Interviewer: The target is a putative bacterial pterin-4-alpha-carbinolamine dehydratase.

Its sequence: MKPSTKLSPSEITERLKTLPGWRLEDGAIVREYQTDGWPTTLMLVNAIGFLAEAADHHPDLAVSWGKVGVKLWTHSAGGLTASDVELAQLIEQTALWRPQPGKSALRGTTKKFVG

The starting nanobody, numbered sequentially along the chain: QVKLEESGGGLVQAGGSLRLSCAASERSLVIAEMAWFRQAPGAEREFVAVIQMFNGNTYYADSVKGRFTISRDNAKVTVYLQMNNLKREDTAVYFCAVNFVNTLGDEEEEYVYWGQGTQVTVSS

Co-folded model of the target and the binder:
């Protein structure tokens, strides 16, 4: 499937299996991340911004204290495309990555951080 | 959908070696982890090994630690399982599986897409 091709409803359903915590809303996929406060919120916004700029595909963001809302869809396609799903997966895998105790040399943060 | 194609199974003598491969066919999805599970006749499917695609971190079931090595080739979106010093207990159908979270998960419920399996038979 070409990245710019609008996904069918069945394709959207299948791909959402790879995005726990994301949901379909009015032709877009959306996710709300909780954080432990304003500094973490801004760090997450910058991480998402970095990924979006590197990918040349950009979400709408809703930013408030302790929350980052992410909305992805493809304006030129009038709906969801593979690009939206791929960027959503990268965001999810980055935002929620943690070193696993006993399985990593890294200890990981003790803060609530991002959820 | 991700299509997973396992290969490299077969019959091998105890003490021998075998290398399994699993290639993923979908490029528009970001696979976080690839894993091997196995199922012996009459048994439940059990975890063998997992690798995180972006950093190469691995985790192994105790029963295979030191004998099996999981590795990946990100360019081919492929995972390998090098199985050394094979024992009769290693006889099973080996399944490749993928997930989209970074947990080094060892529970089959964490895996979204599964291959059809490849038979490994270790003879005495």
């Amino acid at each position: 499937m070409k990245p710019s091709t609008k996904l069918s409803p069945s394709e959207i359903t299948e791909r959402l299996k790879t995005l726990p915590g994301w949901r379909l809303e009015d032709g877009a996929i959306v996710r709300e991340y909780q954080t432990d406060g304003w500094p973490t919120t801004l760090m997450l916004v910058n991480a998402i911004g970095f990924l979006a700029e590197a990918a040349d595909h950009h979400p709408d963001l809703a930013v408030s204290w302790g929350k980052v809302g992410v909305k992805l869809w493809t304006h030129s396609a009038g709906g969801l495309t593979a690009s939206d799903v791929e960027l959503a997966q990268l965001i999810e895998q980055t935002a929620l990555w943690r070193p696993q105790p006993g399985k990593s040399a890294l200890r990981g943060t003790t803060k609530k951080f991002v959820g | 959908q991700v299509k997973l194609e396992e290969s490299g199974g077969g019959l091998v003598q105890a003490g021998g070696s075998l290398r399994l491969s699993c290639a993923a066919s979908e490029r528009s999805l970001v696979i976080a982890e690839m894993a091997w599970f196995r199922q012996a006749p009459g048994a439940e499917r059990e975890f063998v090994a997992v690798i995180q695609m972006f950093n190469g971190n691995t985790y192994y079931a105790d029963s295979v630690k030191g004998r099996f090595t999981i590795s990946r080739d990100n360019a081919k979106v492929t995972v390998y399982l090098q199985m050394n010093n094979l024992k009769r207990e290693d006889t099973a159908v080996y399944f490749c599986a993928v997930n989209f979270v970074n947990t080094l998960g060892d529970e089959e419920e964490e895996y979204v897409y599964w291959g059809q399996g490849t038979q490994v038979t270790v003879s005495s």

Designer: All structures and outcomes here come from computation, not from experiment.

Interviewer: What happens when the nanobody has lysine in place of Arg27, serine in place of Tyr59 and arginine in place of Tyr113?

Designer: That mutant is predicted to bind worse, and its pose is uncertain. Originally, Arg27 has no steady contact, Tyr59 rests against the target's Lys103, and Tyr113 touches and hydrogen-bonds to the target's Glu14. Losing either ring could matter, but the edits can't be separated. The starting design remains the template, meaning the best so far, on which each mutant is built.

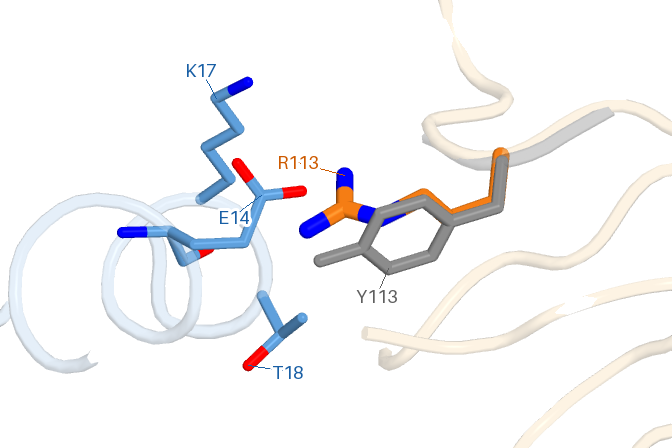
Arginine in place of Tyr113, overlaid on the earlier pose, with the old side chain gray, the new one orange and target Glu14, Lys17 and Thr18 blue. Only one of the repeated predictions is pictured each time, with dashes for its possible hydrogen bonds; only those that persist from model to model count as bonds in the text.

Interviewer: What about tyrosine in place of Leu29, in CDR1?

Designer: It is expected to enhance affinity. Leucine lies against the target's Thr18 and Gln89, whereas tyrosine keeps Thr18 and exchanges Gln89 for Arg15. An aromatic ring offers a broad face to an arginine side chain, which may explain the gain. Tyr29 joins the template.

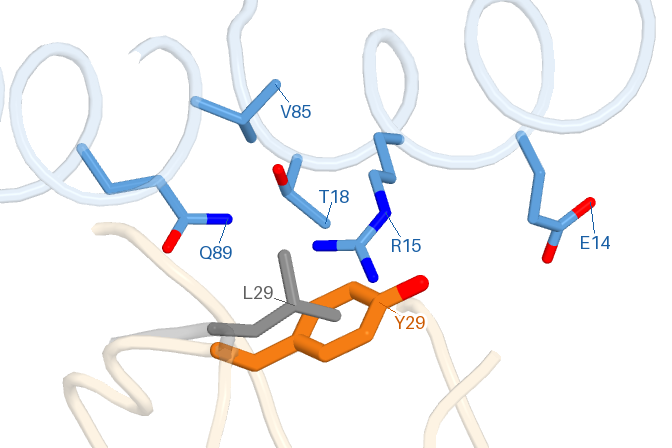
Tyrosine in place of Leu29, with target Arg15, Thr18 and Gln89.

Interviewer: And glutamate in place of Tyr59, in CDR2?

Designer: It is predicted to diminish binding sharply. The tyrosine leans on the target's Lys103, and with glutamate the nanobody can't be placed reliably. An acid beside lysine sounds attractive, but lysine also has a long hydrocarbon stem, which a ring probably covers better.

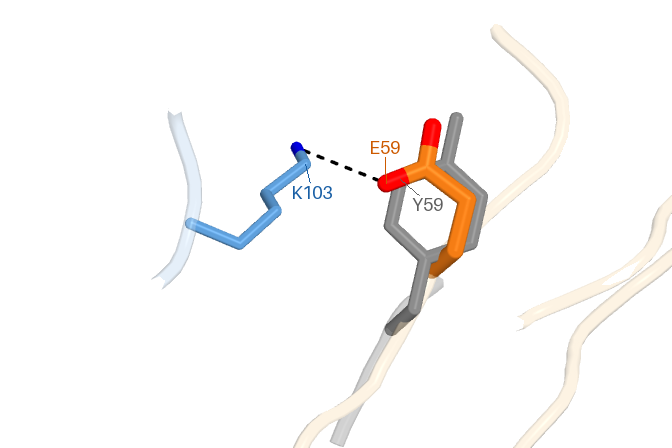
Glutamate in place of Tyr59, beside target Lys103.

Interviewer: How about threonine in place of Ser28, leucine in place of Gln52 and leucine in place of Val112?

Designer: Together they are expected to reduce affinity greatly. In the template, Ser28 hydrogen-bonds to the target's Arg15, while Gln52 and Val112 only graze its Trp97 and Lys17, respectively. The mutant has no dependable pose, so its contacts can't tell us which edit is responsible.

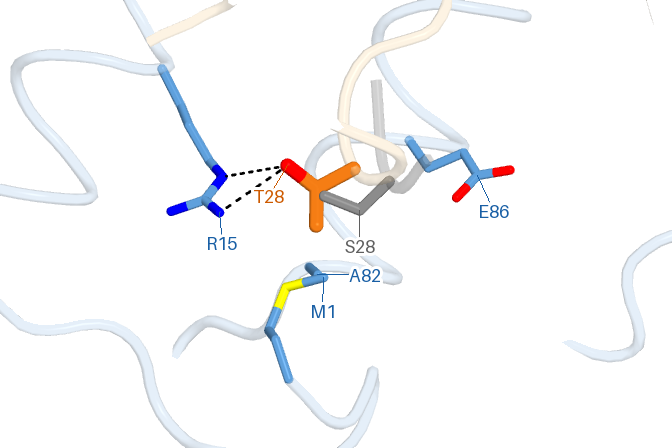
Threonine in place of Ser28, with target Arg15, Ala82 and Glu86.

Interviewer: What does serine in place of Ala32 do?

Designer: The mutant is predicted to bind worse. Either residue at this CDR1 position sits against the target's Gln93, and serine gains no hydrogen bond to it. Its hydroxyl may give up some contact with water and get nothing in return. Ala32 stays.

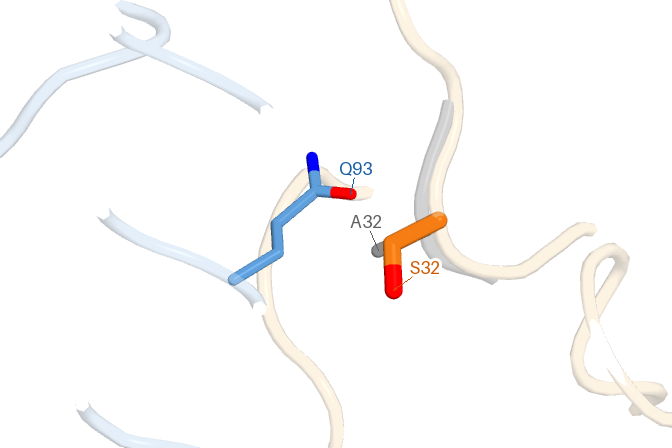
Serine in place of Ala32, beside target Gln93.

Interviewer: Suppose there is leucine in place of Tyr29, isoleucine in place of Val30 and asparagine in place of Gln52.

Designer: That combination is predicted to bind far worse, with no trustworthy pose. It removes the ring lying on the target's Arg15 and Thr18. It also alters Val30, whose backbone hydrogen-bonds to target Gln89 and Gln93, and Gln52, at the edge of target Trp97. Leucine has already fared worse than tyrosine at 29, so that reversal probably contributes, but the other edits may too.

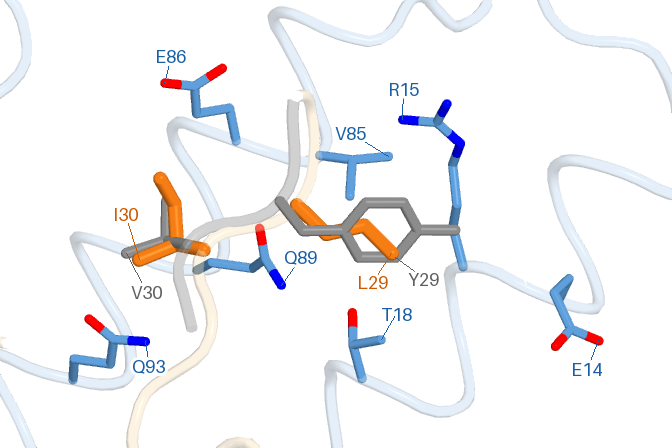
Isoleucine in place of Val30 and leucine in place of Tyr29, with target Arg15, Thr18, Glu86, Gln89 and Gln93.

Interviewer: What about threonine in place of Ser28, glutamine in place of Glu33 and histidine in place of Thr103?

Designer: This set is predicted to boost binding. Thr28 keeps the hydrogen bond to the target's Arg15 and, with an extra methyl group, also reaches its Ala82. Position 33 has no lasting contact either way. In CDR3, Thr103 only brushes target Gln100 and Lys103, whereas histidine settles against Gln100 and hydrogen-bonds to it.

Nearby, the nanobody's Asn102 now presses on target Gln93, and the backbone of Leu104 gains a hydrogen bond to target Gln100. A closer CDR3 fit is a plausible reason, though no single edit can take the credit. All three enter the template.

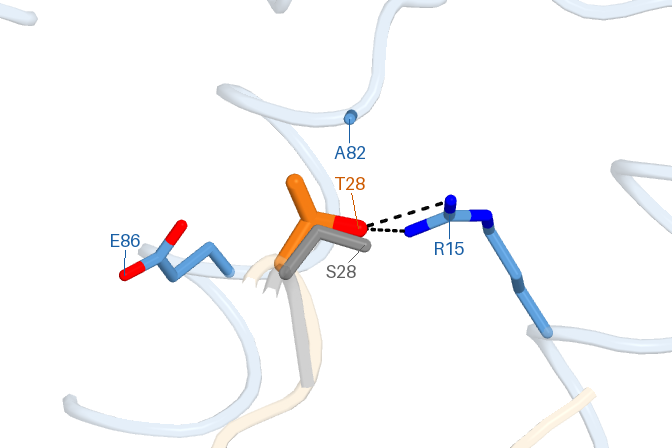
Threonine in place of Ser28, with target Arg15, Ala82 and Glu86.

Interviewer: And leucine in place of Val112, on its own?

Designer: It is expected to reduce affinity greatly. This CDR3 valine hardly meets the target's Lys17, yet leucine leaves the pose unresolved. So slight a contact doesn't explain the loss, though valine's branching near the backbone may help shape the loop. This edit could also account for much of the loss in the earlier mutant that carries it.

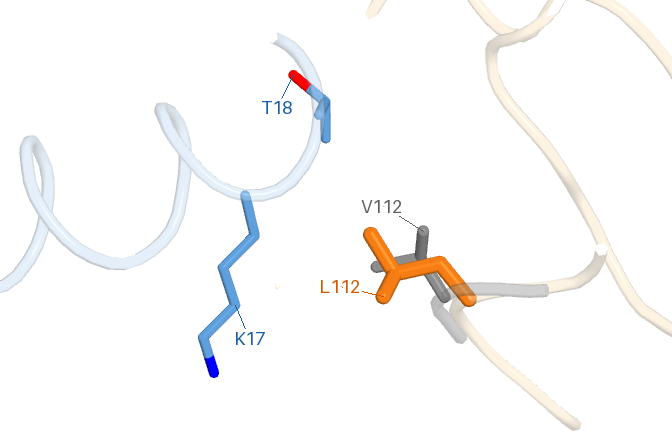
Leucine in place of Val112, with target Lys17 and Thr18.

Interviewer: What comes of tryptophan in place of Met53?

Designer: It is predicted to diminish binding. Neither side chain has a steady contact with the target, so the contacts offer no explanation. The bulkier ring might disturb CDR2, where the neighboring Phe54 lies against target Trp97.

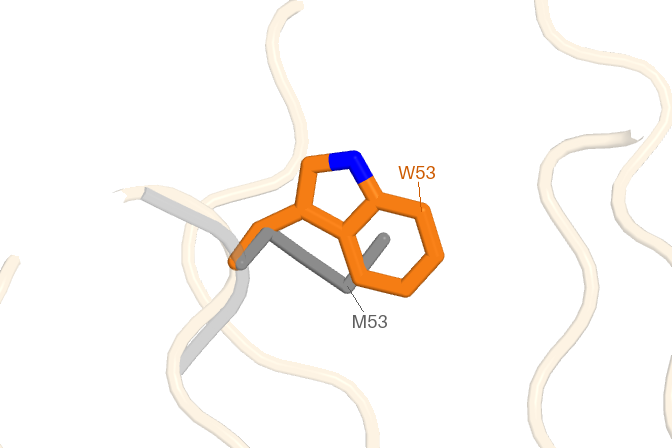
Tryptophan in place of Met53, with no target residue close enough to draw.

Interviewer: And glycine in place of Asn99?

Designer: That mutant is predicted to bind far better. This CDR3 position has no steady target contact before or after, but the nanobody's Val30 regains the packing against target Gln93 seen in the starting design. The effect is presumably indirect: glycine frees space and permits unusual backbone angles, which may let the loops settle more closely. Gly99 is carried forward.

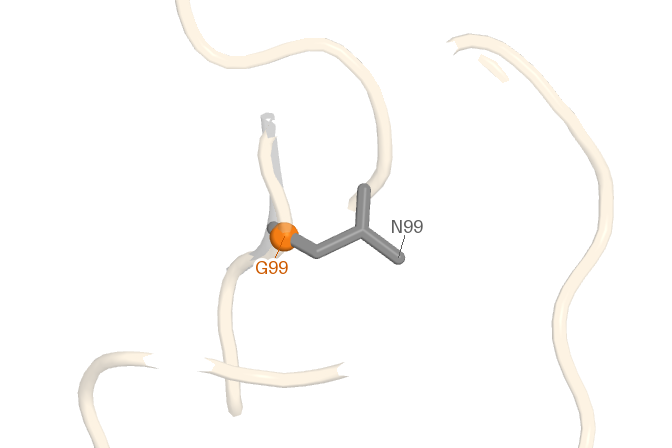
Glycine in place of Asn99, with no target residue near enough to show.

Interviewer: Next door, what about lysine in place of Phe100?

Designer: It is predicted to diminish binding greatly. Phe100 lies against the target's Thr18 and makes a backbone hydrogen bond with its Gln93. With lysine, no reliable pose emerges. A flexible, charged chain probably can't reproduce the fit of a flat, nonpolar ring against these helical residues.

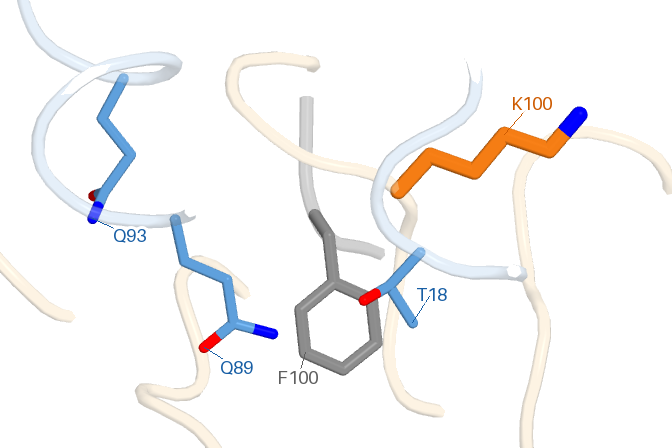
Lysine in place of Phe100, with target Thr18, Gln89 and Gln93.

Interviewer: How does isoleucine in place of Val30 fare alone?

Designer: It is predicted to bind about as well as the template. The backbone hydrogen bonds to target Gln89 and Gln93 persist, as does packing against Gln89 and Leu90, while packing on Gln93 gives way to Glu86. That looks like an even trade, and it suggests isoleucine is not the main problem in the earlier combination. The template keeps valine.

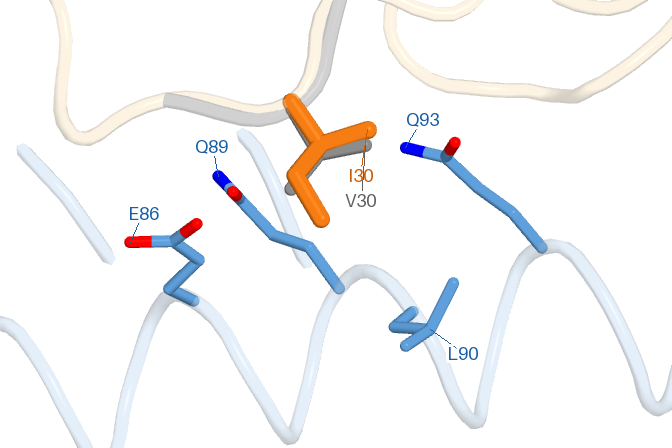
Isoleucine in place of Val30, with target Glu86, Gln89, Leu90 and Gln93.

Interviewer: What about phenylalanine in place of Tyr29?

Designer: It is expected to reduce affinity. Both rings rest on the target's Arg15 and Thr18, so the contacts don't explain the difference. Tyrosine's hydroxyl may suit these polar surroundings, even without a modelled hydrogen bond to the target.

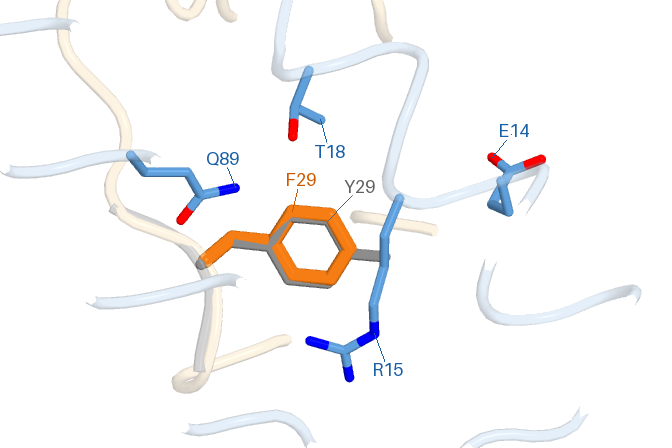
Phenylalanine in place of Tyr29, with target Glu14, Arg15, Thr18 and Gln89.

Interviewer: And serine in place of Thr28, phenylalanine in place of Tyr29 and serine in place of Asn102?

Designer: This mutant is predicted to bind much worse. Ser28 still hydrogen-bonds to target Arg15 but loses Ala82, and Phe29 keeps the tyrosine's partners. Ser102, like asparagine, hydrogen-bonds to the backbone of target Gln93 and touches Gln93 and Trp97. Elsewhere, the nanobody's Phe54 comes away from that tryptophan. Phe29 alone costs less, so the other edits probably add to the loss, in unknown shares.

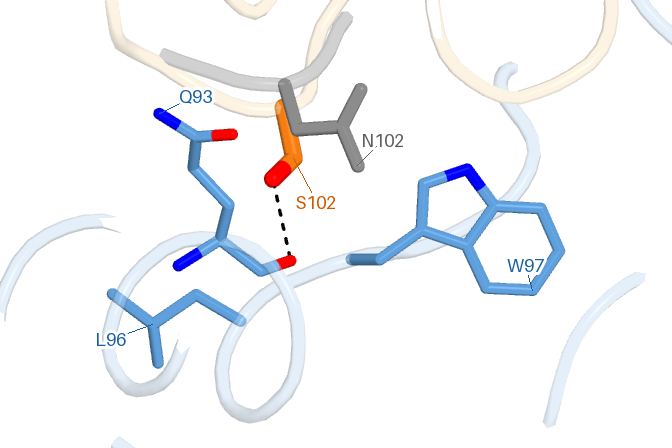
Serine in place of Asn102, with target Gln93, Leu96 and Trp97.

Interviewer: What happens with tryptophan in place of Val112?

Designer: It is predicted to diminish binding sharply. Valine only skims the target's Lys17, and the tryptophan mutant has no convincing placement. Since leucine behaves similarly, I infer that this position tolerates extra bulk poorly, perhaps because of how CDR3 folds.

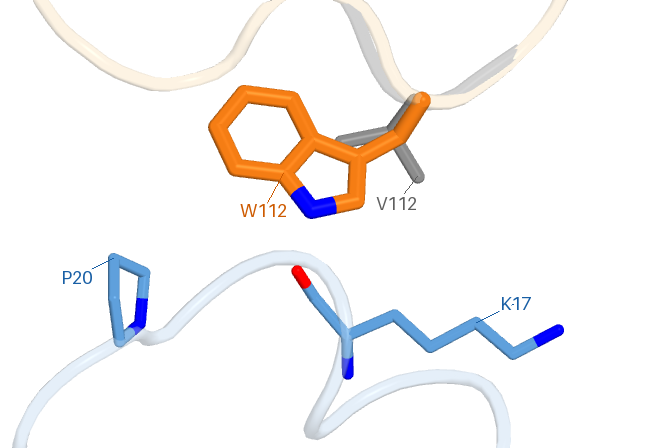
Tryptophan in place of Val112, overlaid on the earlier pose, with target Lys17 and Pro20.

Interviewer: And tyrosine in place of Phe100?

Designer: It is expected to reduce affinity greatly. Tyrosine retains the contact with target Thr18 and the backbone hydrogen bond to Gln93, and even adds contact with Gln89, so no lost contact explains it. The hydroxyl may be crowded or buried without a partner. Together with the lysine result, this suggests the site favors a nonpolar side chain.

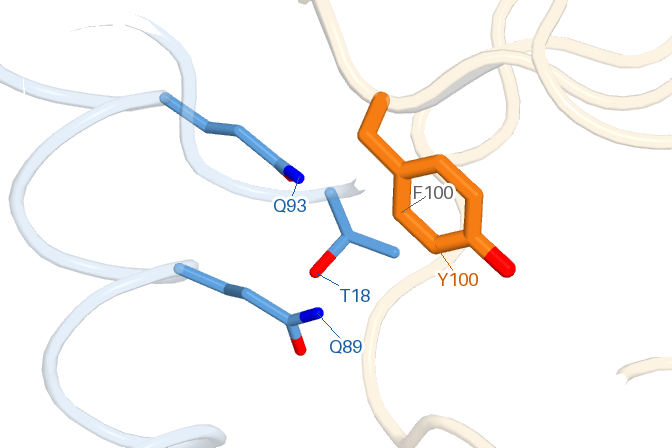
Tyrosine in place of Phe100, with target Thr18, Gln89 and Gln93.

Interviewer: What does glutamate in place of Tyr59 do on the current template?

Designer: Again the mutant is predicted to bind far worse. This time glutamate does lie against the target's Lys103, but no salt bridge appears. The nanobody's Val30 also loses its packing on target Gln93, and Asn102 loses its hydrogen bond to that residue's backbone. The tyrosine may therefore help seat the nanobody as a whole.

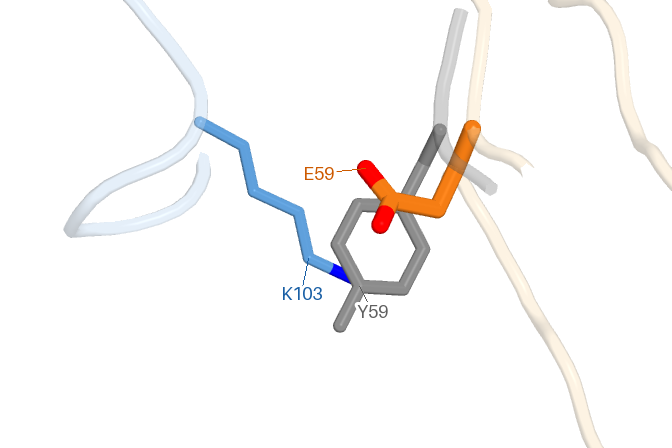
Glutamate in place of Tyr59, next to target Lys103.

Interviewer: Which design comes out best overall?

Designer: The one carrying Thr28, Tyr29, Gln33, Gly99 and His103. It is predicted to bind far better than the starting nanobody, and its interface is modelled with confidence. His103 still rests on target Gln100, although their hydrogen bond no longer appears.

Its sequence: QVKLEESGGGLVQAGGSLRLSCAASERTYVIAQMAWFRQAPGAEREFVAVIQMFNGNTYYADSVKGRFTISRDNAKVTVYLQMNNLKREDTAVYFCAVGFVNHLGDEEEEYVYWGQGTQVTVSS

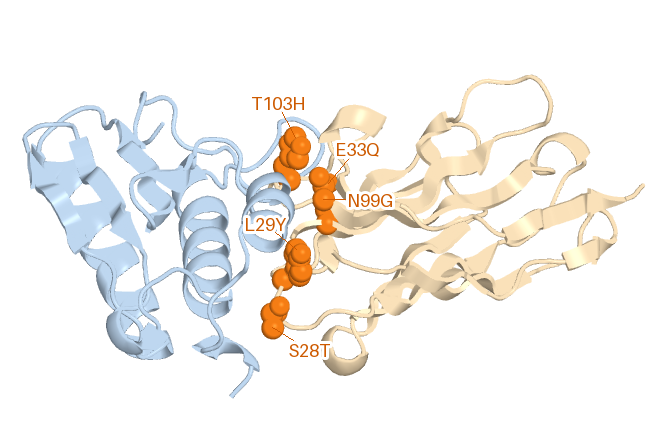
The whole final complex, with the target pale blue, the nanobody pale orange and the side chains that differ from the start as orange spheres.

Interviewer: So what does this target want from a binder?

Designer: The predictions favor close packing against its helices, backed by hydrogen bonds. In CDR1, that means tyrosine at 29 against target Arg15 and Thr18, valine or isoleucine at 30 with backbone bonds to target Gln89 and Gln93, and a small, nonpolar alanine at 32. In CDR3, they favor phenylalanine at 100 over target Thr18, with glycine at 99.

Toward the target's loop, the nanobody's Phe54 and Asn102 meet Trp97, its His103 meets Gln100, and its Tyr59 and Leu104 meet Lys103. Back on the helices, Tyr113 holds target Glu14. Thr28, Gln33 and His103 are supported only as a group.

The predictions disfavor glutamate at 59, lysine or tyrosine at 100, leucine or phenylalanine at 29, serine at 32, and added bulk at 53 or 112. Positions with little or no target contact deserve care too, since edits at 99 and 112 bring large shifts in predicted binding.